How does a small protein grip a surface that is greasy in one place and crowded with charges in the next? The helices of this target, an integrase from Spirochaetota (possibly just one domain of it), set a patch of methionine, leucine and isoleucine beside a stretch of arginines and glutamates. Covering the patch frees it from water, but any charge that gets buried needs a new partner.

The target sequence: MSAIETMLQNEYKRLYHRVTLLKEECFQRPKGSLAVKKRGNGSYMYLVKRENGKVVTEYIGKSGAWKAKGVEAKILERRRYEAELKEAEGQIMKLRKMMKASGVFFIEPSR

The starting design, an 87-residue minibinder: MSVFSREQRERFEELKKKLERVKETTDKEEAIRIFAEAYEIASKLDVELYELLSSGGFSSPEDSEEVRRKQREIFEIMMEALKKILQ

Predicted starting complex, target first:
Amino acid sequence: MSAIETMLQNEYKRLYHRVTLLKEECFQRPKGSLAVKKRGNGSYMYLVKRENGKVVTEYIGKSGAWKAKGVEAKILERRRYEAELKEAEGQIMKLRKMMKASGVFFIEPSR
Amino acid sequence: MSVFSREQRERFEELKKKLERVKETTDKEEAIRIFAEAYEIASKLDVELYELLSSGGFSSPEDSEEVRRKQREIFEIMMEALKKILQ
């Protein structure tokens, strides 16, 4: 049982550090939703985001332009990291529930 | 073409076999021994898969998603076997 406790605590620590890294990856990338608005014969891309409790819409470029494509790519990257983060957080929750149900105490990992 | 090396695929099959043995054995000390061996394999695989994800060198988004699916699978089969030990 002591060996199992050690393995569980090590796994918890590993997942915790993974979550921390994934949060940093998300934070480095723009957050928000993409909106496309048709104006005349063109399509224009906007980033819709929340700042200080308010919805803010920021123009990022004509649909298909290299600048707009660059921002779009980063938003999509963030969404992939958010999916990984959600998965890792779910795994921590499952592990914590198992440890608790089994009477295994866990120690919060240091940074 | 597989995202994983032949060696990684062989380790995954070895991991699955060991975890099946954990679920089949009635001897708790034996189950713990086999699980510890499985944990060593799973830990090395997880490090390698995380490094693949961090490299960012995938030719397509489907390849990175396949790596993430394998990570989830490894975690889930480990948790299933661990539940058996802890019952």

Every structure and outcome here is computed, and none comes from measurement. The binder meets the target with its second and third helices, and each candidate mutates the best design so far.

The first candidate combines Y50W in helix 2 with Q71E in helix 3. Y50 rests against target R18, which Q71 only grazes. Predicted binding is steady. The tryptophan spreads over target R18, L21 and L22, and the glutamate forms a salt bridge with R18, but binder D46 stops packing against target R14. Gains and losses may cancel, and neither mutation is kept.

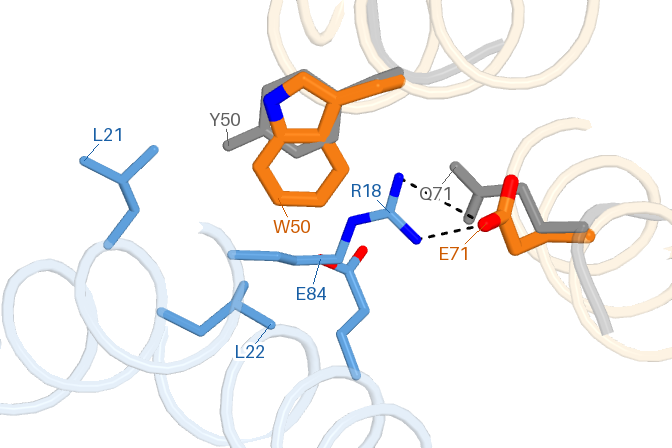
Y50W and Q71E near target R18, L21, L22 and E84, with old side chains gray, new ones orange and target residues blue. The close-ups each come from a single predicted structure, whose polar contacts are dashed; only those that persist from model to model count as bonds in the text.

R68A shortens a helix 3 arginine that lies against target E84. This seems to help predicted binding, and it is carried forward. Alanine makes no lasting target contact, and binder R72 loses its salt bridge to target E87, but binder S54 gains a backbone hydrogen bond to target Y81. Removing bulk may let the helices settle more comfortably in this pose.

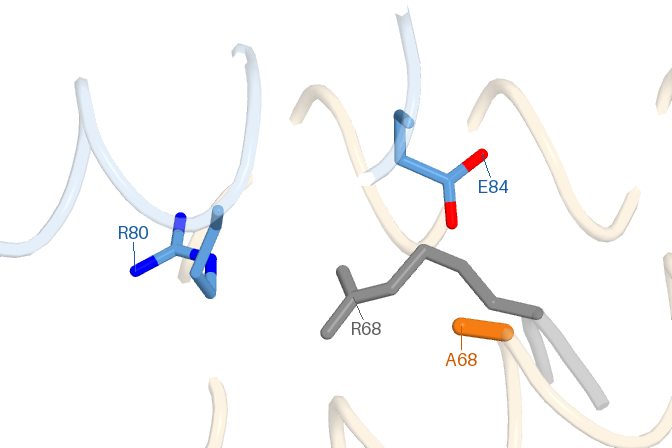
R68A beside target R80 and E84.

Next come D46W and A68Y. D46, in helix 2, forms salt bridges with target R14 and R18, while A68 has no regular partner. The binder is predicted to hold on far more loosely than the best design so far. No reliable bound arrangement emerges, so the lost charge, the added bulk or both could be responsible.

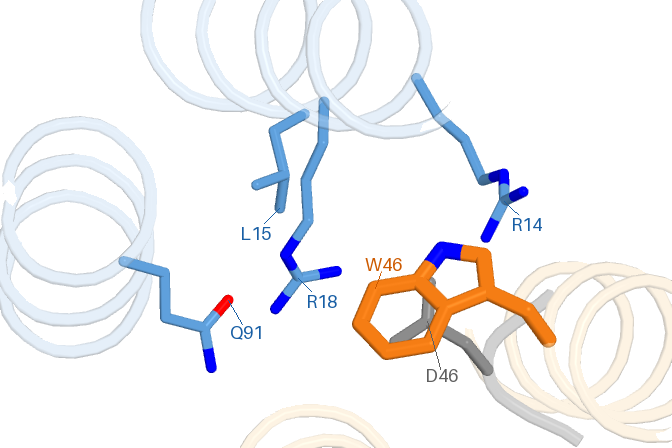
D46W with target R14, L15, R18 and Q91.

Y50M replaces the tyrosine that now leans on target R18 and L22. Binding is expected to decrease sharply. Methionine reaches target R18 and L21, but the hydrogen bonds from binder Y39 to target E11 and from binder S54 to target Y81 disappear. A flexible chain may brace the interface less well than a rigid ring.

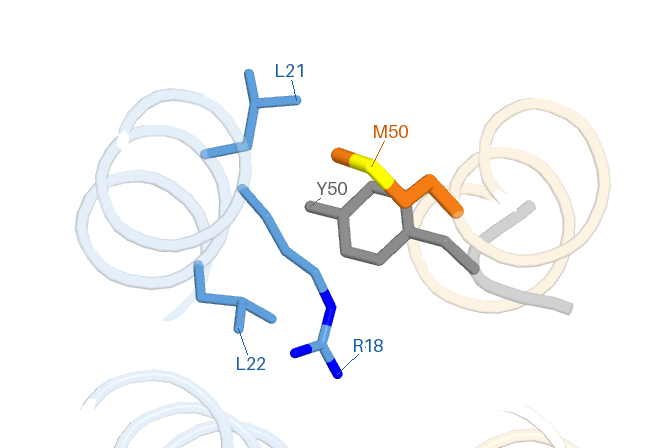
Y50M beside target R18, L21 and L22.

D46F and S64Q change the aspartate paired with target R14 and R18 and a helix 3 serine that brushes target R80. Predicted binding is lower. The binder adopts a different pose, with F46 on target A3 and I4 and Q64 making no stable contact. Plausibly, the aspartate helps keep helix 2 aligned with the arginines.

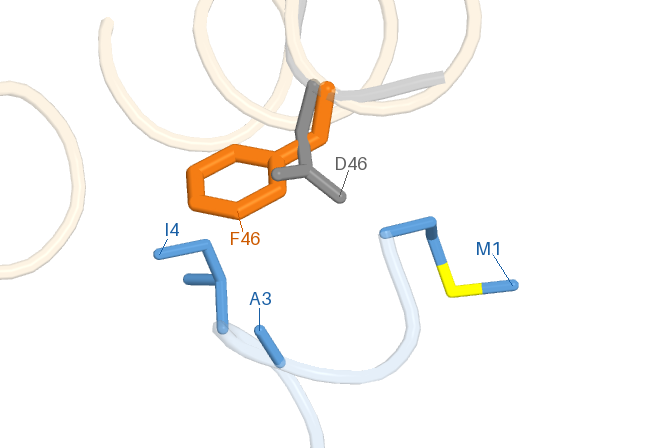
D46F near target M1, A3 and I4, with the old binder laid onto the new pose.

Another candidate pairs Y50W with A68K. The tyrosine touches target R18 and L22, and the alanine sits free. In the prediction, the pair seems to hurt binding badly. W50 contacts only target R18, K68 skims target E84, and the hydrogen bonds of binder Y39 and S54 vanish again. Y50W was tolerated in different company, which casts suspicion on the lysine without isolating it.

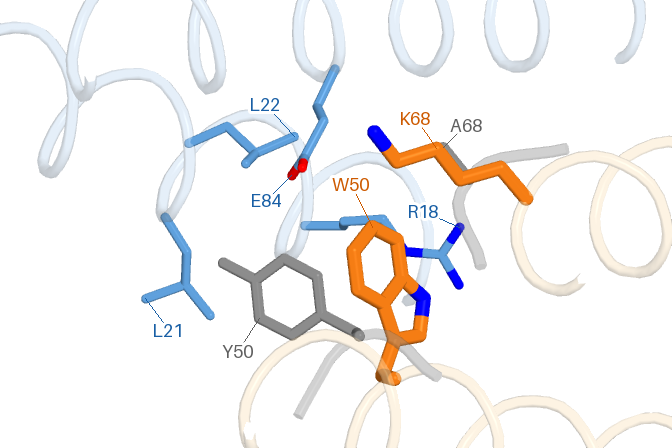
Y50W and A68K with target R18, L21, L22 and E84.

A68H, alone, puts a ring in place of that unengaged alanine. The modelled grip is far looser than that of the best design so far. Histidine hardly reaches target E84 and E87, while binder Y39 lets go of target E11 and binder D46 loses its salt bridge to target R18. In this pose, a larger residue at 68 appears to disturb helix 2 for little return.

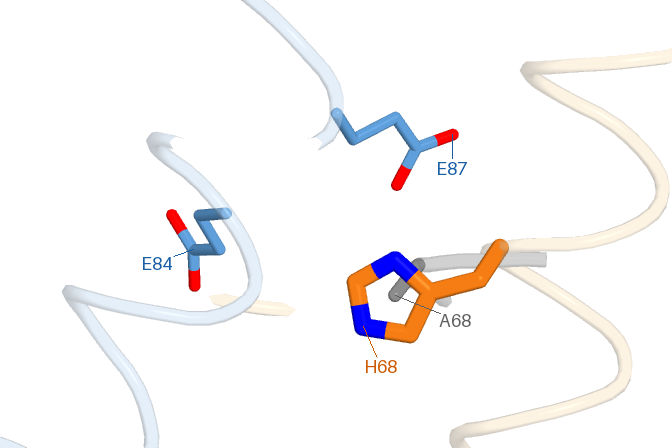
A68H beside target E84 and E87.

F75N and L86M both fall in helix 3, where F75 lies on target Q91 and K94, and L86 on target M98 and S102. Binding is expected to increase, and both mutations join R68A. The pose shifts: N75 hydrogen-bonds to target R14 and touches L15, M86 nestles among target I4, L8 and M98, and binder Y39 moves from target M7 to N10 and R14. An amide suits the charged stretch and a pliable methionine suits the greasy patch, so either could drive the gain.

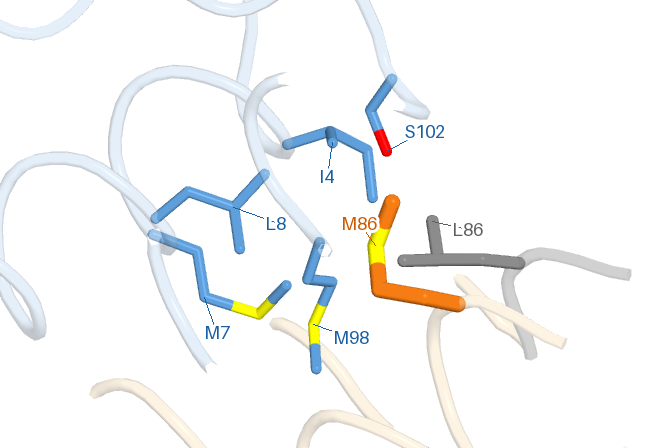
L86M with target I4, M7, L8, M98 and S102.

Y39S removes the helix 2 ring now resting on target N10 and R14. Predicted binding is unchanged, and the tyrosine stays. Serine only grazes target E11 and R14, which suggests that the ring adds little in the shifted pose.

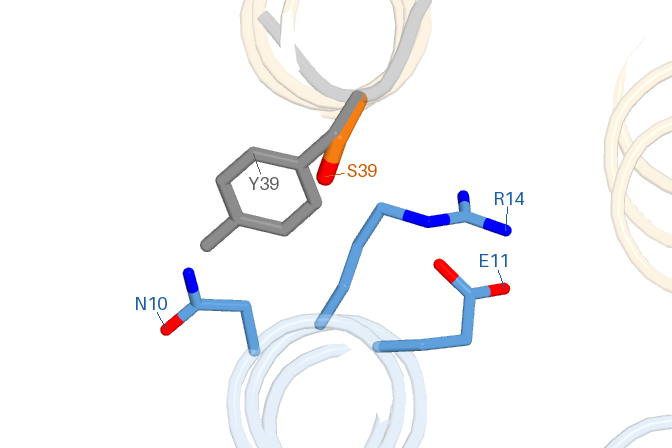
Y39S near target N10, E11 and R14.

A68H is then combined with E76R. Since the shift, A68 touches target E84, while binder E76 sits near the like charge of target E87. The pair seems to help computed binding, and both are kept. H68 lies against target R80, Y81 and E84. R76 has no lasting partner, but binder R72 regains its salt bridge to target E87. The shift may have made room for histidine, and replacing the glutamate may relieve repulsion; this candidate cannot separate the two.

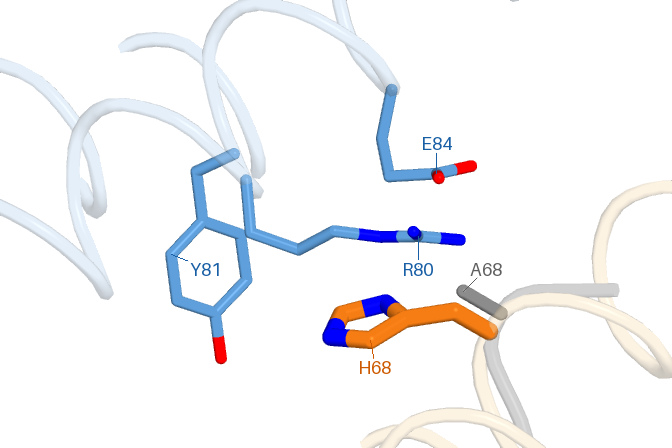
A68H with target R80, Y81 and E84.

F35I changes a helix 2 phenylalanine that sits against target M7. The binder is predicted to hold on about as tightly as before, and F35 remains. Isoleucine also reaches M7, so a smaller hydrophobic side chain appears sufficient.

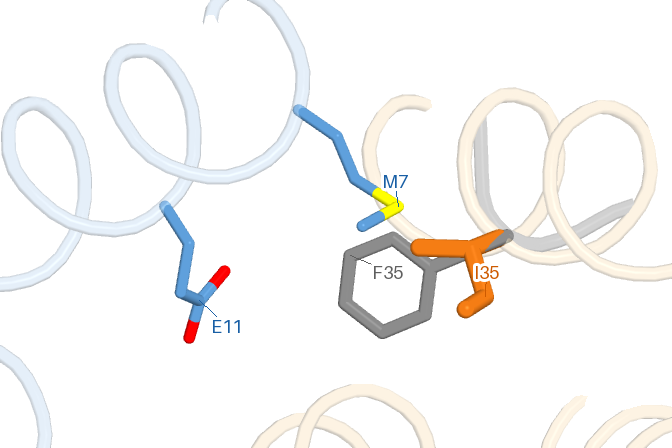
F35I beside target M7 and E11.

Q71R and N75F replace a glutamine hydrogen-bonded to target R18 and an asparagine hydrogen-bonded to target R14. Binding is expected to stay level, and neither is adopted. R71 forms a salt bridge with target E84 but approaches the positive R18. F75 covers target R14, L15 and R18, while binder D46 loses its hold on R14. This looks like an even trade.

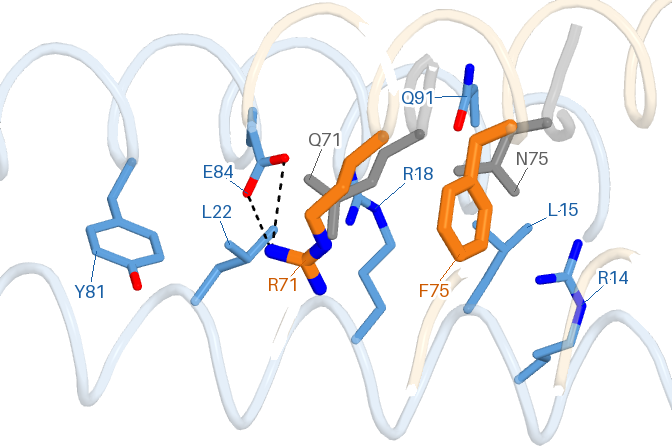
N75F and Q71R amid target residues including R14, L15, R18 and E84.

K28L alters a helix 2 lysine that just brushes target I4. Predicted binding is lower. The binder takes a different pose, with the leucine against target K94. A new greasy spot at the rim may encourage a poorer arrangement.

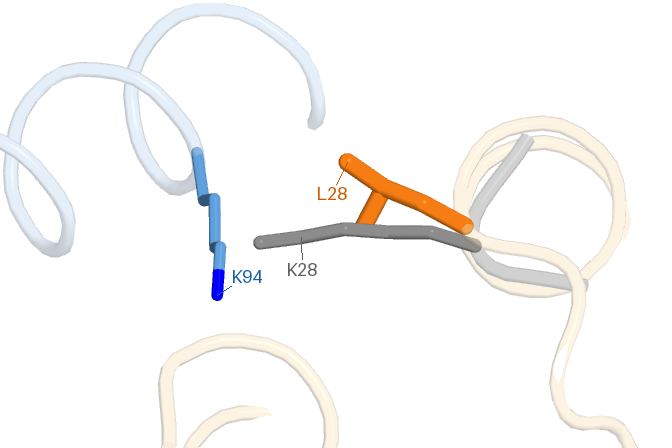
K28L near target K94, with the old binder laid onto the new pose.

N75D puts a charge where the asparagine meets target R14 and L15. It seems not to matter for predicted binding, and N75 stays. The aspartate forms salt bridges with target R14 and R18, but binder Q71 loses its hydrogen bond to R18. That loss, plus the cost of stripping water from a charge, may offset the gain.

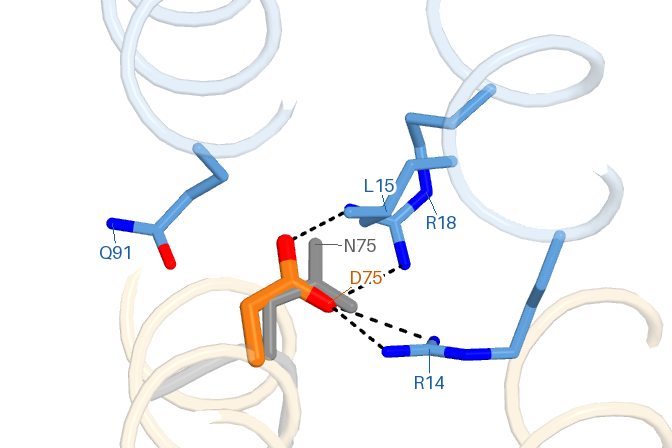
N75D with target R14, L15, R18 and Q91.

Q71I and L82F change the glutamine bonded to target R18 and a helix 3 leucine surrounded by target M7, L8, E11 and M98. The modelled hold is looser than that of the best design so far. I71 cannot make the side-chain hydrogen bond, F82 adds target L95, and binder Y50 leaves target E25. Either the missing polar group or the larger ring could be at fault.

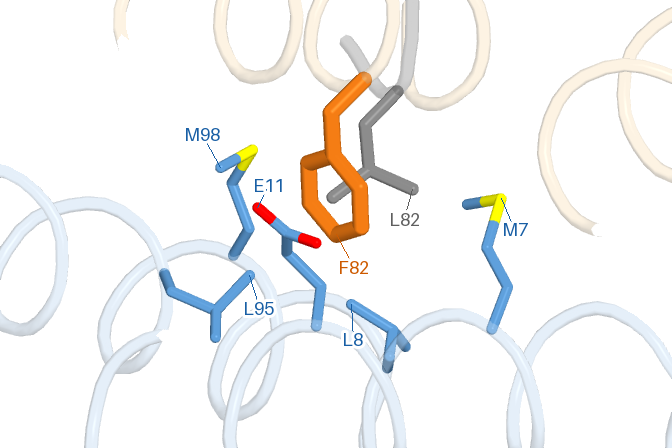
L82F among target M7, L8, E11, L95 and M98.

L82F also appears with M78K, changing that same leucine and a helix 3 methionine lying on target E11. Binding is expected to decrease. K78 pairs with target E11 but sits near the positive R14, while F82 adds target I4 and L95 and binder I32 comes off target I4 and M7. Phenylalanine may crowd the patch, although it is never tested alone.

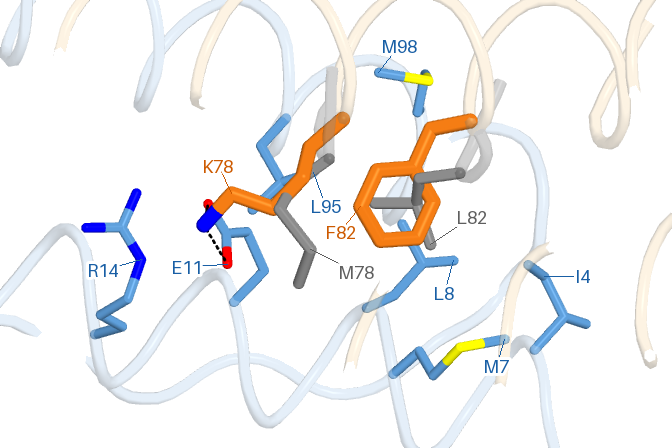
L82F and M78K with target residues including I4, M7, E11, R14 and L95.

I85L reshapes a helix 3 side chain that touches target M7. Predicted binding is steady, and I85 is retained. Leucine makes the same contact, so the position of the branch seems unimportant.

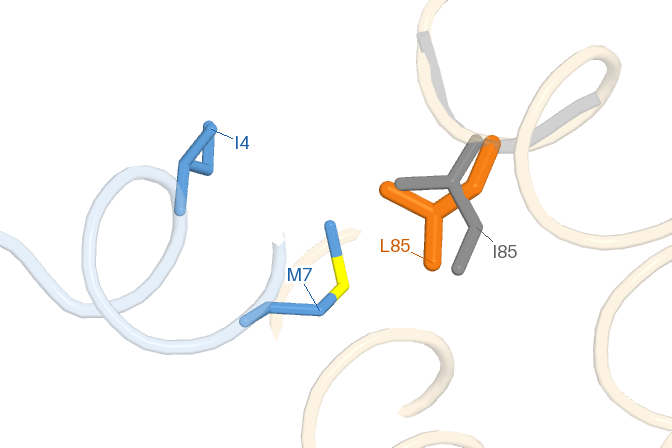
I85L beside target I4 and M7.

Y39L and S54H sit in helix 2, where Y39 covers target N10, E11 and R14, and S54 skims target E25. The pair seems to make no difference to computed binding and is not kept. L39 stays on target N10 and E11, while H54 hydrogen-bonds to target E25. An exposed hydrogen bond competes with water, which may explain the lack of gain.

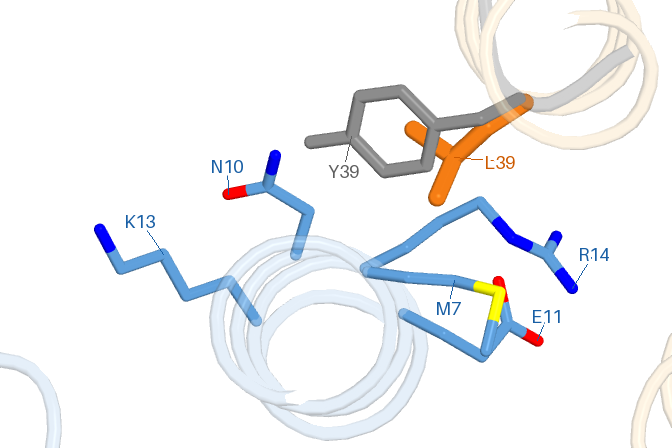
Y39L with target M7, N10, E11, K13 and R14.

The best design overall carries R68H (by way of alanine), F75N, E76R and L86M, and is predicted to bind far better than the start.

Its sequence: MSVFSREQRERFEELKKKLERVKETTDKEEAIRIFAEAYEIASKLDVELYELLSSGGFSSPEDSEEVHRKQREINRIMMEALKKIMQ

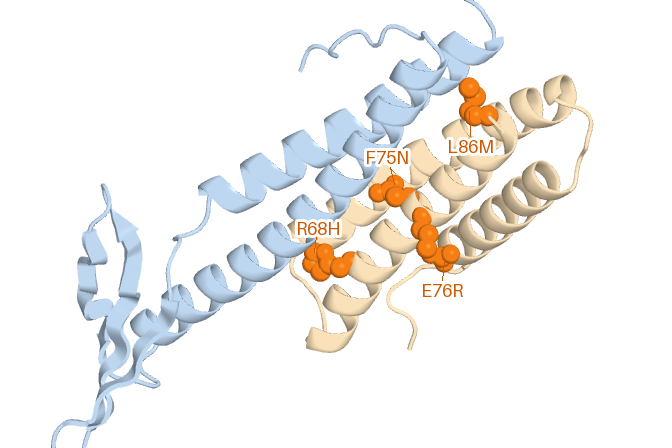
The final complex, with the target pale blue, the binder pale orange and side chains that differ from the start as orange spheres.

The predictions favor a binder whose face matches both halves of the site. Over target I4, M7, L8, L95 and M98, they favor hydrophobic side chains at binder positions 32, 35, 79, 82, 85 and 86. Conservative swaps pass at 35 and 85, while leucine is the safer choice at 82.

Along the charged stretch, they favor binder D46 facing target R14, Y50 near target L21 and E25, and a polar residue at 71 beside target R18. Binder H68 and R72 engage the region around target E84, with arginine replacing the acid at binder position 76. Positions 39 and 75 accept varied chemistry. Position 68 depends on context: alanine does best in the original pose, and histidine is part of a gain only after the shift and alongside E76R.

The changes to avoid are methionine at 50, leucine at 28 and, less certainly because they never come alone, aromatic rings at 46 and 82. A new salt bridge or a larger side chain does not by itself improve predicted binding, since it often costs a contact elsewhere.